# Fitting a nanobody to an HI0074 family protein

How do you cover a greasy patch without stranding the charges around it? That is the problem on this nucleotidyltransferase substrate binding protein of the HI0074 family, whose helices set leucines and isoleucines beside glutamates. All structures and binding outcomes here come from a model, not from measurement.

The target: MTRDEEQLLIEELYLLDNSNQMLRYSYRECKKIGIKTAYTFEELDKFEALTSRFARTSDLIIQKIFRLIDIIELEKPGSIIDRINRAEKRGLICSAETFKDIRRLRNDIAHEYIPTAIEEIFKKVLKLTPDIIDSVEKIKKYCQ

The starting nanobody: EVQLVESGGGLVQAGGSLRLSCVASGITGIRVTMAWYRQPPGNERDWVATIALRKPNYADSVKGRFTVSRDNAKNTLYLQMNSLEPEDTATYYCWDRTRNIWGQGTLVTVSS

A model of the two together, with the target as the first chain:
């Protein structure tokens, strides 16, 4: 464990809290809209914001926070799957399987992979965002 | 200002147990790494235990007998000391590595 990793965790936790505030806002807005067969441009803009914030917040959690906690707690380097499994054992997430789904969805969003229906992306983001929000609260309690 | 206050020291017979507490005041952020050190009479300050987030580590001399833990809601670091030996006699200090701040110490005396 090094002082550089401690300092990075402190900085990343601050960024996570800010990112989560924006995610929560977009989630509430898109939940009001719901899943539909047709959207206005304004509604599509809101869902684009939600998907972008979903991806950003999940990256902060998995790529930064969980990695730094592993390093600080002297775990071996491992795959993203290893990080998610360890996070479940620590009580930072309720379900490793759900967070693996979050990672897969984040990859779809980042590559603008929309094979057949944008509705499926919106449905999954609305379904999975609460687990990200819950994990942010669990992370804060674990570190604070 | 952040201050650390240790308590729970005292006189105990060999084989006994004590629980030390270190209460932090003035906390304005997270505490990543905290530790216990001890200074035996006439000797240098020695590392006892560290807790980094929730991961404890121990000096070989106390492993299996001492347990470090933290209660973040109370801003308190604990050291549970079991099976105490006269060699454990020392002033015990807590250290907040994140802020590089030390407490004033609490004396533990283990009699034979």
């Amino acid at each position: 464990m090094t002082r550089d990793e401690e300092q990075l965790l402190i900085e990343e936790l601050y960024l996570l809290d800010n990112s989560n505030q924006m995610l929560r806002y977009s989630y509430r807005e898109c939940k009001k809209i719901g899943i539909k067969t047709a959207y206005t441009f304004e509604e599509l803009d809101k869902f684009e914001a939600l998907t972008s914030r979903f991806a950003r917040t999940s990256d902060l959690i998995i790529q930064k926070i969980f990695r730094l906690i592993d390093i600080i707690e002297l775990e071996k380097p491992g795959s993203i799957i290893d990080r998610i499994n360890r996070a479940e054992k620590r009580g930072l997430i309720c379900s490793a399987e759900t967070f693996k789904d979050i990672r897969r969805l984040r990859n779809d969003i980042a590559h603008e992979y929309i094979p057949t229906a944008i509705e499926e992306i919106f449905k999954k983001v609305l379904k999975l965002t609460p687990d990200i929000i819950d994990s942010v609260e669990k992370i804060k309690k674990y570190c604070q | 200002e952040v201050q650390l206050v240790e308590s729970g020291g005292g006189l105990v017979q060999a084989g006994g147990s004590l629980r030390l507490s270190c209460v932090a005041s003035g906390i304005t952020g997270i505490r990543v790494t905290m530790a216990w050190y001890r200074q035996p009479p006439g000797n240098e300050r020695d590392w006892v235990a560290t807790i980094a987030l929730r991961k404890p580590n121990y000096a070989d001399s106390v492993k299996g007998r001492f347990t470090v833990s933290r209660d973040n809601a109370k801003n308190t670091l604990y050291l549970q000391m079991n099976s105490l030996e006269p060699e454990d006699t020392a002033t015990y200090y807590c250290w907040d590595r994140t802020r590089n701040i030390w407490g004033q110490g609490t004396l533990v005396t283990v009699s034979s």

Numbering is sequential along each chain, with no antibody scheme. Each round edits the parent, the best nanobody so far. Edited residues belong to the binder, and the residues they touch belong to the target.

1. What happens with I30L and L53I? In the CDR1 loop, Ile30 rests on target Ile10 and Gln144; in CDR2, Leu53 meets Leu9, Ile69, Ile72, Glu73 and Cys143. Predicted binding is weaker, with no reliable pose. Both edits keep size and greasiness, so branching may matter.

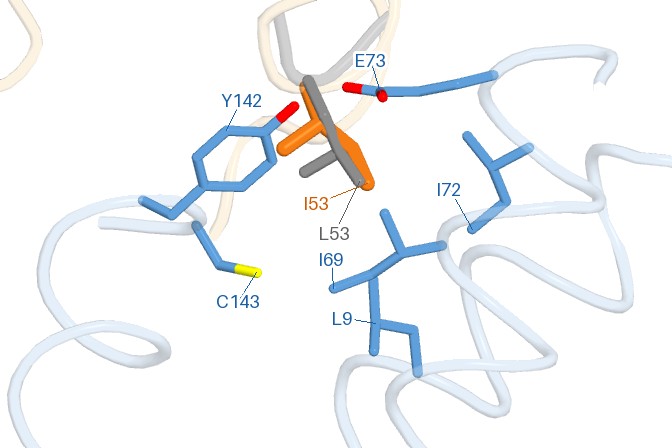
L53I, old side chain gray and new orange, with target residues including Leu9, Ile69 and Ile72 in blue. Here and below, any dashes link polar atoms that lie close in one sampled model; some don't hold up in repeat predictions, and the text doesn't count them.

2. How about L53G, R54P, K55S and T98M? Beside Leu53, binder Arg54 hydrogen-bonds to target Glu73 and the Lys141 backbone, while Lys55 touches Glu73. In CDR3, Thr98 hydrogen-bonds to Glu6. The set is predicted to destabilize the complex greatly, plausibly by removing packing and polar contacts together.

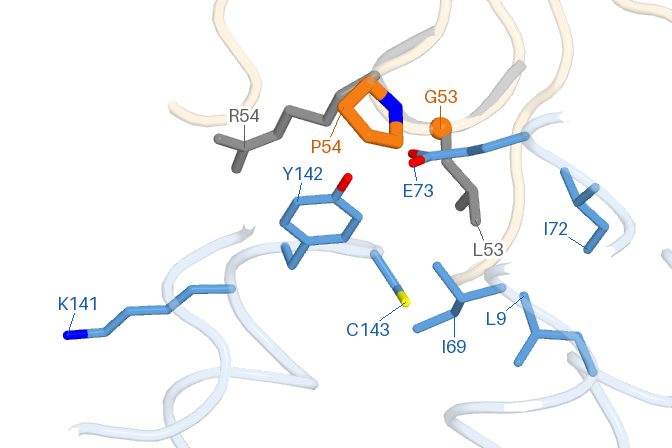
L53G and R54P, overlaid on the parent's pose near target Ile72, Glu73 and Tyr142.

3. What do R31P, V32I, T33S and R54G do? Besides Arg54, these replace Arg31, which grazes target Cys143; Val32, against Glu6, Ile10 and Ile72; and Thr33, which touches Met1 and hydrogen-bonds to Glu6. Predicted binding is far weaker. Proline and glycine may disturb the loops' shapes.

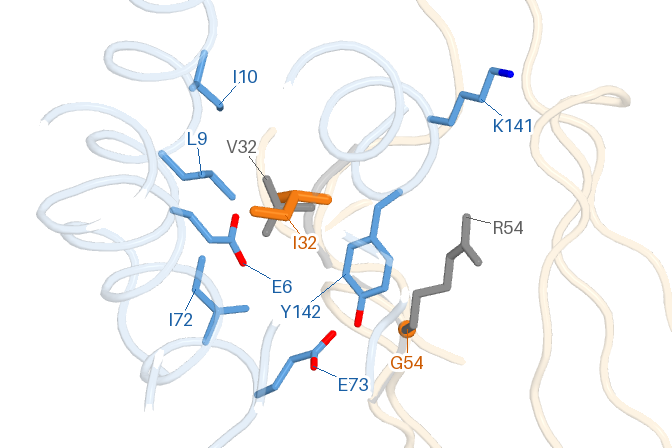
V32I and R54G on the parent's pose, near target Glu6, Ile10 and Glu73.

4. Is there room for V32L and A52Y? Val32 sits against target Ile10 and its neighbors, while Ala52 in CDR2 only brushes Met1, Ile72 and Glu73. The pair gives much weaker predicted binding, and no dependable pose emerges to explain why.

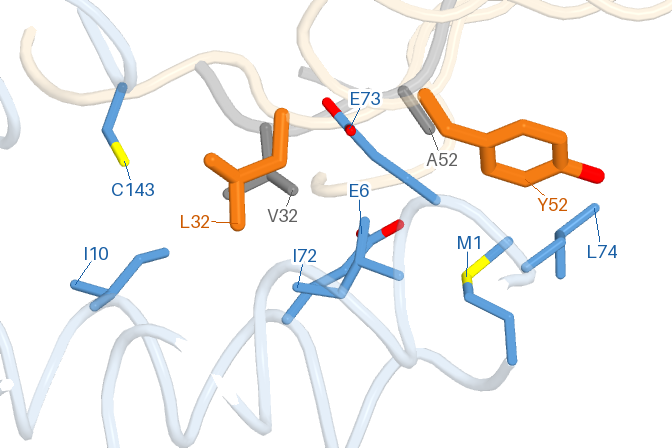
V32L and A52Y beside target Ile10, Ile72 and Leu74.

5. What follows from T33D, A52S, R54G and N57H? Thr33 and Arg54 supply hydrogen bonds, Ala52 makes little contact, and Asn57 in CDR2 skims target Leu74. Severe destabilization is predicted. An aspartate could repel target Glu6, though nothing isolates that edit.

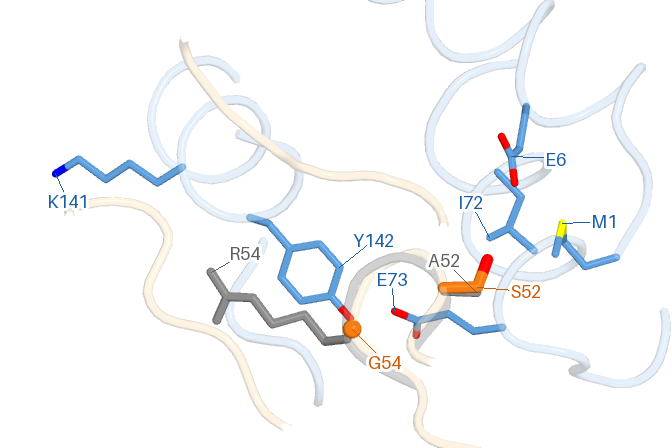
R54G and A52S on the parent's pose, near target Glu73, Lys141 and Tyr142.

6. What if V32L and A52Y come with L53I and N57K? Val32 and Leu53 share target Ile72, while Ala52 and Asn57 hardly reach the surface. Predicted binding is far stronger, and this becomes the parent. Leu32 covers target Glu6, Leu9 and Ile10; Tyr52 lies along Ile72, Glu73 and Leu74; Ile53 meets Ile69, Ile72, Glu73 and Tyr142; and Lys57 reaches Leu74. Binder Lys55 gains a salt bridge to Glu75, while Ile30 loses Gln144. Given round 4, the side chains probably fit as a group.

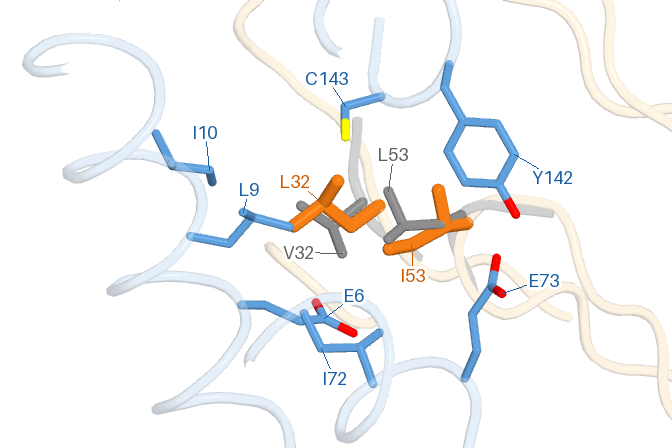
L53I and V32L against target Leu9, Ile10, Ile72 and Tyr142.

7. Where do L32G, I53R, R54K and K55Y lead? Leu32 and Ile53 cover the greasy patch, Arg54 bonds to the backbone of target Lys141 and Tyr142, and Lys55 pairs with Glu75. The complex is predicted to be strongly destabilized, perhaps because a gap and a charge replace hydrophobic packing.

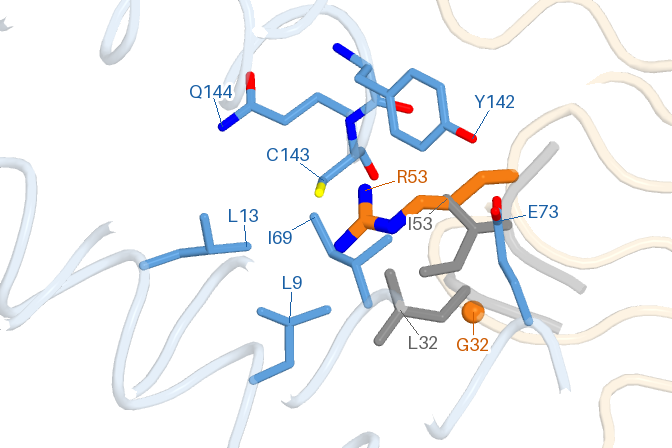
I53R and L32G on the parent's pose, near target Leu9, Ile69 and Glu73.

8. How do L32I, T33Y, R54W and R97N fare? Along with Leu32 and Arg54, they replace two partners of target Glu6: hydrogen-bonded Thr33 and, in CDR3, salt-bridged Arg97. Predicted binding is much weaker. Crowding by the rings or a poorly paired glutamate could be responsible.

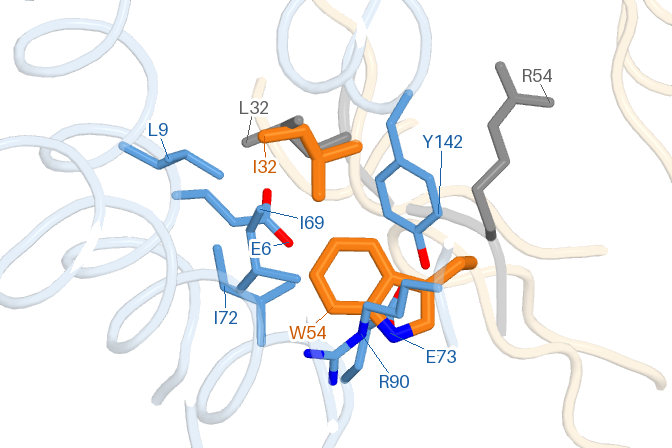
L32I and R54W on the parent's pose, near target Glu6, Glu73 and Tyr142.

9. What about Y52K with R97Q? Tyr52 spans target Ile72 to Leu74, and Arg97 bonds to Thr2 and Glu6. These edits are predicted to destabilize the complex sharply. Lysine lacks the ring's flat face and glutamine cannot form a salt bridge, so either may contribute.

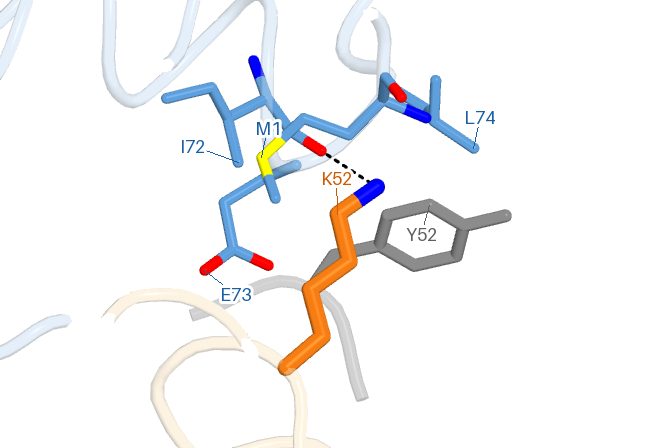
Y52K beside target Ile72, Glu73 and Leu74.

10. How does CDR1 respond to I30L and R31Y? Ile30 leans on target Ile10, and Arg31 scarcely reaches Cys143. Far weaker binding is predicted, a loss these modest contacts do not explain.

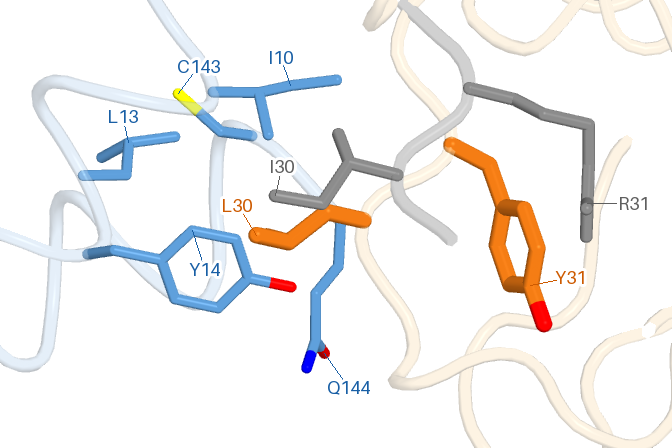
I30L and R31Y near target Ile10, Cys143 and Gln144.

11. What comes of L32I, T33E, Y52R and I53S? Leu32, Tyr52 and Ile53 cover the target's hydrophobic residues, and Thr33 bonds to its Glu6. Predicted binding weakens greatly, probably because greasy surface is lost and an acid lands near another acid.

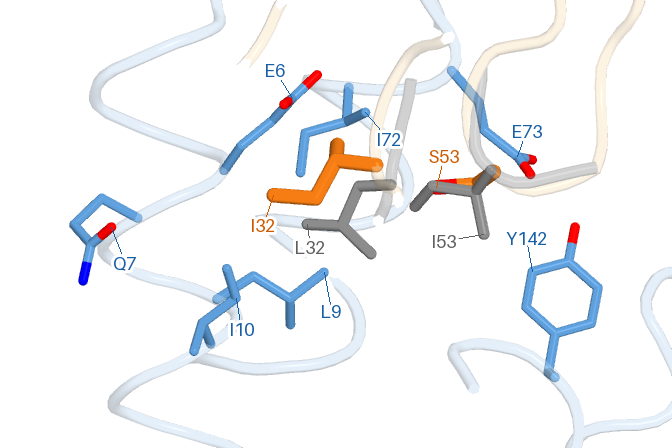
I53S and L32I on the parent's pose, near target Ile10, Ile72 and Tyr142.

12. What is the effect of K55R and K57L? Lys55 touches target Glu73 and pairs with Glu75; Lys57 rests on Leu74. Predicted binding is about unchanged, so the parent stays. Arg55 trades the salt bridge for hydrogen bonds to the Glu73 and Leu74 backbone, Leu57 only grazes Leu74, and binder Ile30 picks up Leu13. Gains and losses may cancel.

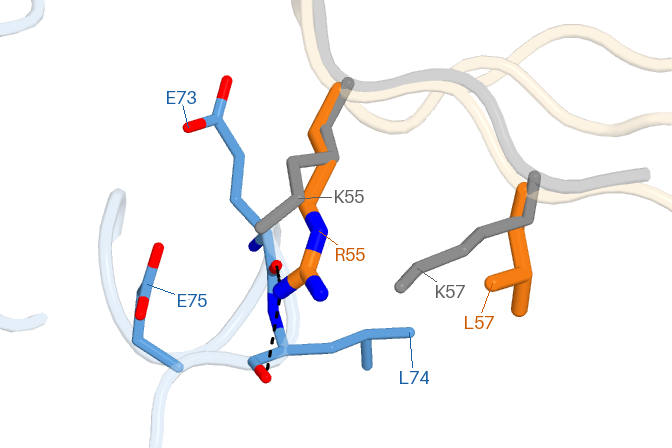
K55R and K57L beside target Glu73, Leu74 and Glu75.

13. How do L32I, Y52P, I53V and R97L play out? The first three replace residues covering target Leu9, Leu74 and Ile69, respectively, while Arg97 pairs with Glu6. A large destabilization is predicted, plausibly from reduced packing and the missing charge.

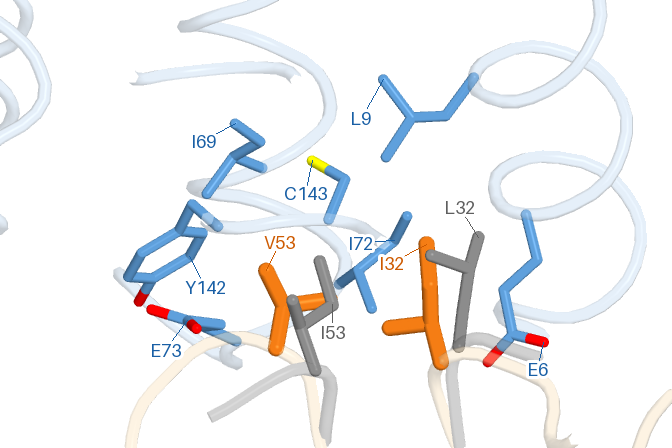
I53V and L32I on the parent's pose, near target Leu9, Ile69 and Ile72.

14. What if Y52A and I53L restore two starting residues? Tyr52 and Ile53 both press against target Ile72 and Glu73. Predicted binding is far weaker. Binder Leu32 and Lys57 apparently cannot sustain round 6's gain alone.

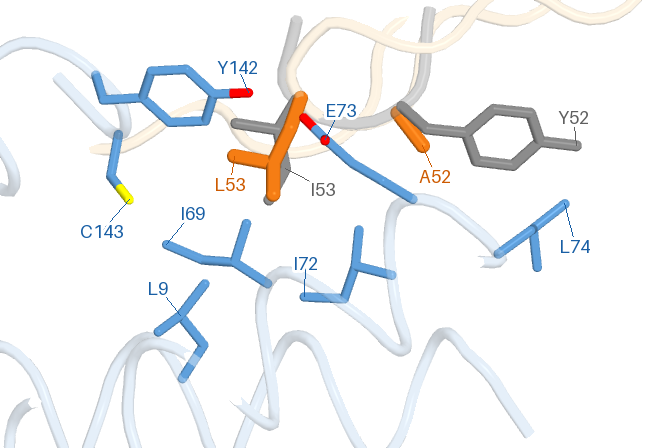
I53L and Y52A near target Ile69, Ile72 and Leu74.

15. What do two acids, I30D and R99D, bring? Ile30 contacts target Ile10, and Arg99 in CDR3 brushes Arg3. They are predicted to destabilize the complex heavily. Aspartate likely suits neither a greasy neighbor nor a glutamate-rich site.

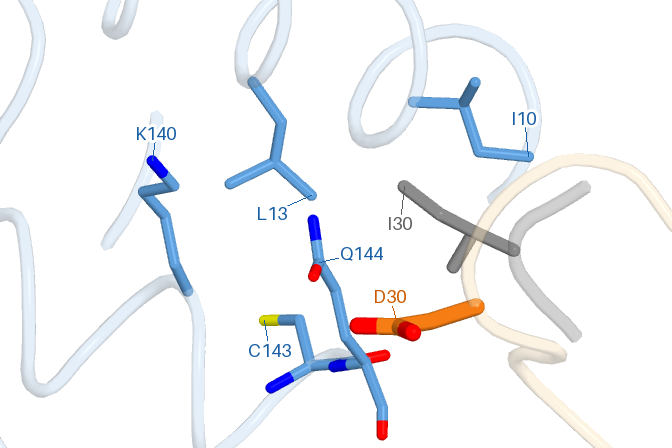
I30D on the parent's pose, near target Ile10 and Leu13.

16. How does L32K with T33S compare? Leu32 lies on target Glu6, Leu9 and Ile10, and Thr33 bonds to Glu6. Predicted binding comes out much weaker. Serine keeps a hydroxyl, so burying lysine's charge is the likelier cause.

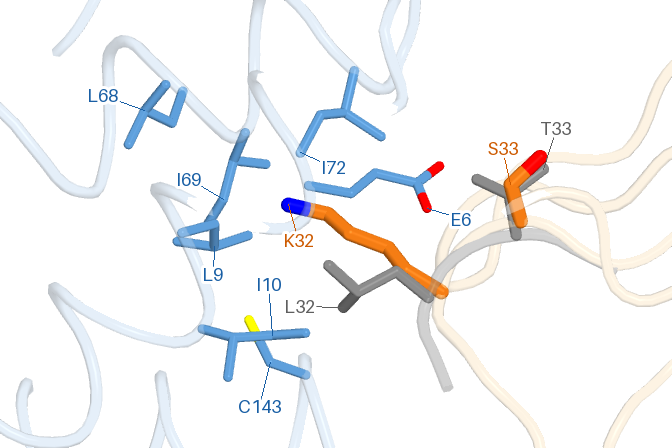
L32K and T33S on the parent's pose, near target Glu6, Leu9 and Ile10.

17. What happens when I30L joins R99N? Ile30 sits on target Ile10, while Arg99 just reaches Arg3. The pair is predicted to stabilize the complex and is carried forward. Leu30 touches Ile10 and Gln144, binder Leu32 adds Cys143, and Asn99 has no lasting contact. Extra packing or less repulsion from Arg3 may help, but I30L also appeared in the losses of rounds 1 and 10, and neither edit is isolated.

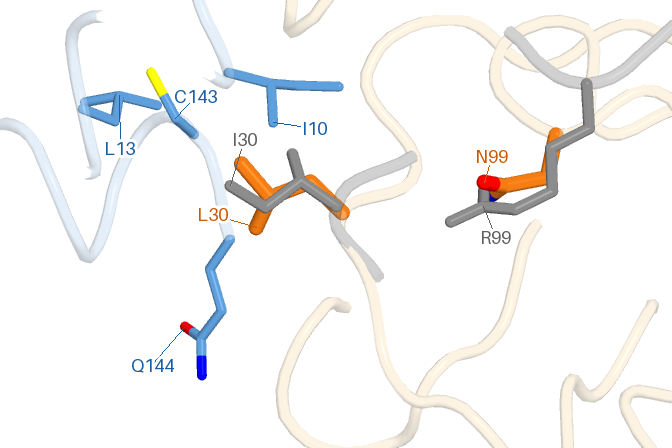
I30L and R99N, with target Ile10, Cys143 and Gln144.

18. What do I53V and K57L change? Ile53 meets target Ile69, Ile72, Glu73 and Tyr142, and Lys57 touches Leu74. Predicted binding is far weaker. Val53 no longer reaches Ile69, and Leu57 makes no consistent contact. Since K57L was tolerated alongside K55R in round 12, the shorter valine is the main suspect.

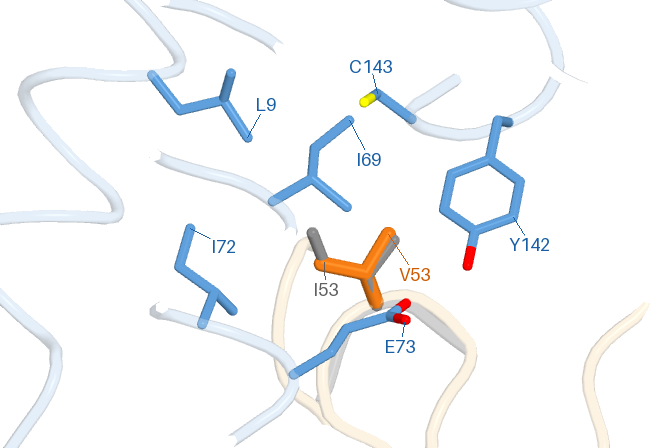
I53V among target Ile69, Ile72 and Tyr142.

The best design comes from round 17 and carries I30L, V32L, A52Y, L53I, N57K and R99N. Its predicted binding is far stronger than the starting nanobody's, with moderate confidence in the modelled interface.

Its sequence: EVQLVESGGGLVQAGGSLRLSCVASGITGLRLTMAWYRQPPGNERDWVATIYIRKPKYADSVKGRFTVSRDNAKNTLYLQMNSLEPEDTATYYCWDRTNNIWGQGTLVTVSS

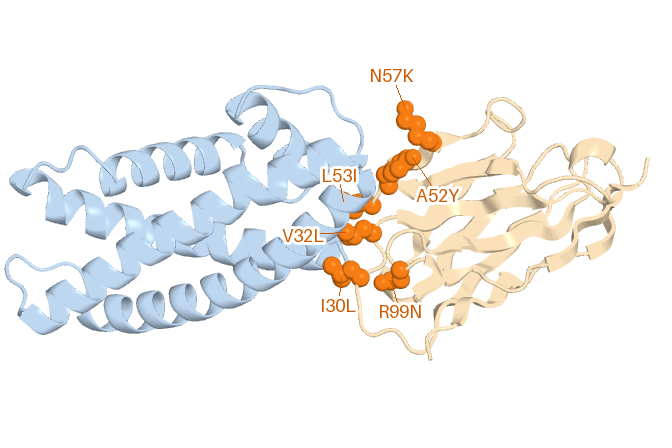
The final complex, target pale blue and binder pale orange, with side chains changed from the start as orange spheres.

For this target, the predictions favor a closely fitted hydrophobic center: binder Leu30 and Leu32 over target Ile10, Ile53 reaching Ile69 and Ile72, and a tyrosine ring at position 52 against Ile72 and Leu74. These shapes seem interdependent, so they are best judged in combination.

Around that center, they favor polar partners. Binder Thr33, Arg97 and Thr98 hold target Glu6, Arg54 bonds to the backbone of Lys141 and Tyr142, and framework Asn72 meets Gln144. Binder lysines 55 and 57 lie on Glu73 and Leu74, with some apparent latitude.

The predictions disfavor combinations that shrink or charge the hydrophobic center, remove the partners of target Glu6, add acids, or put glycine or proline in the contact loops.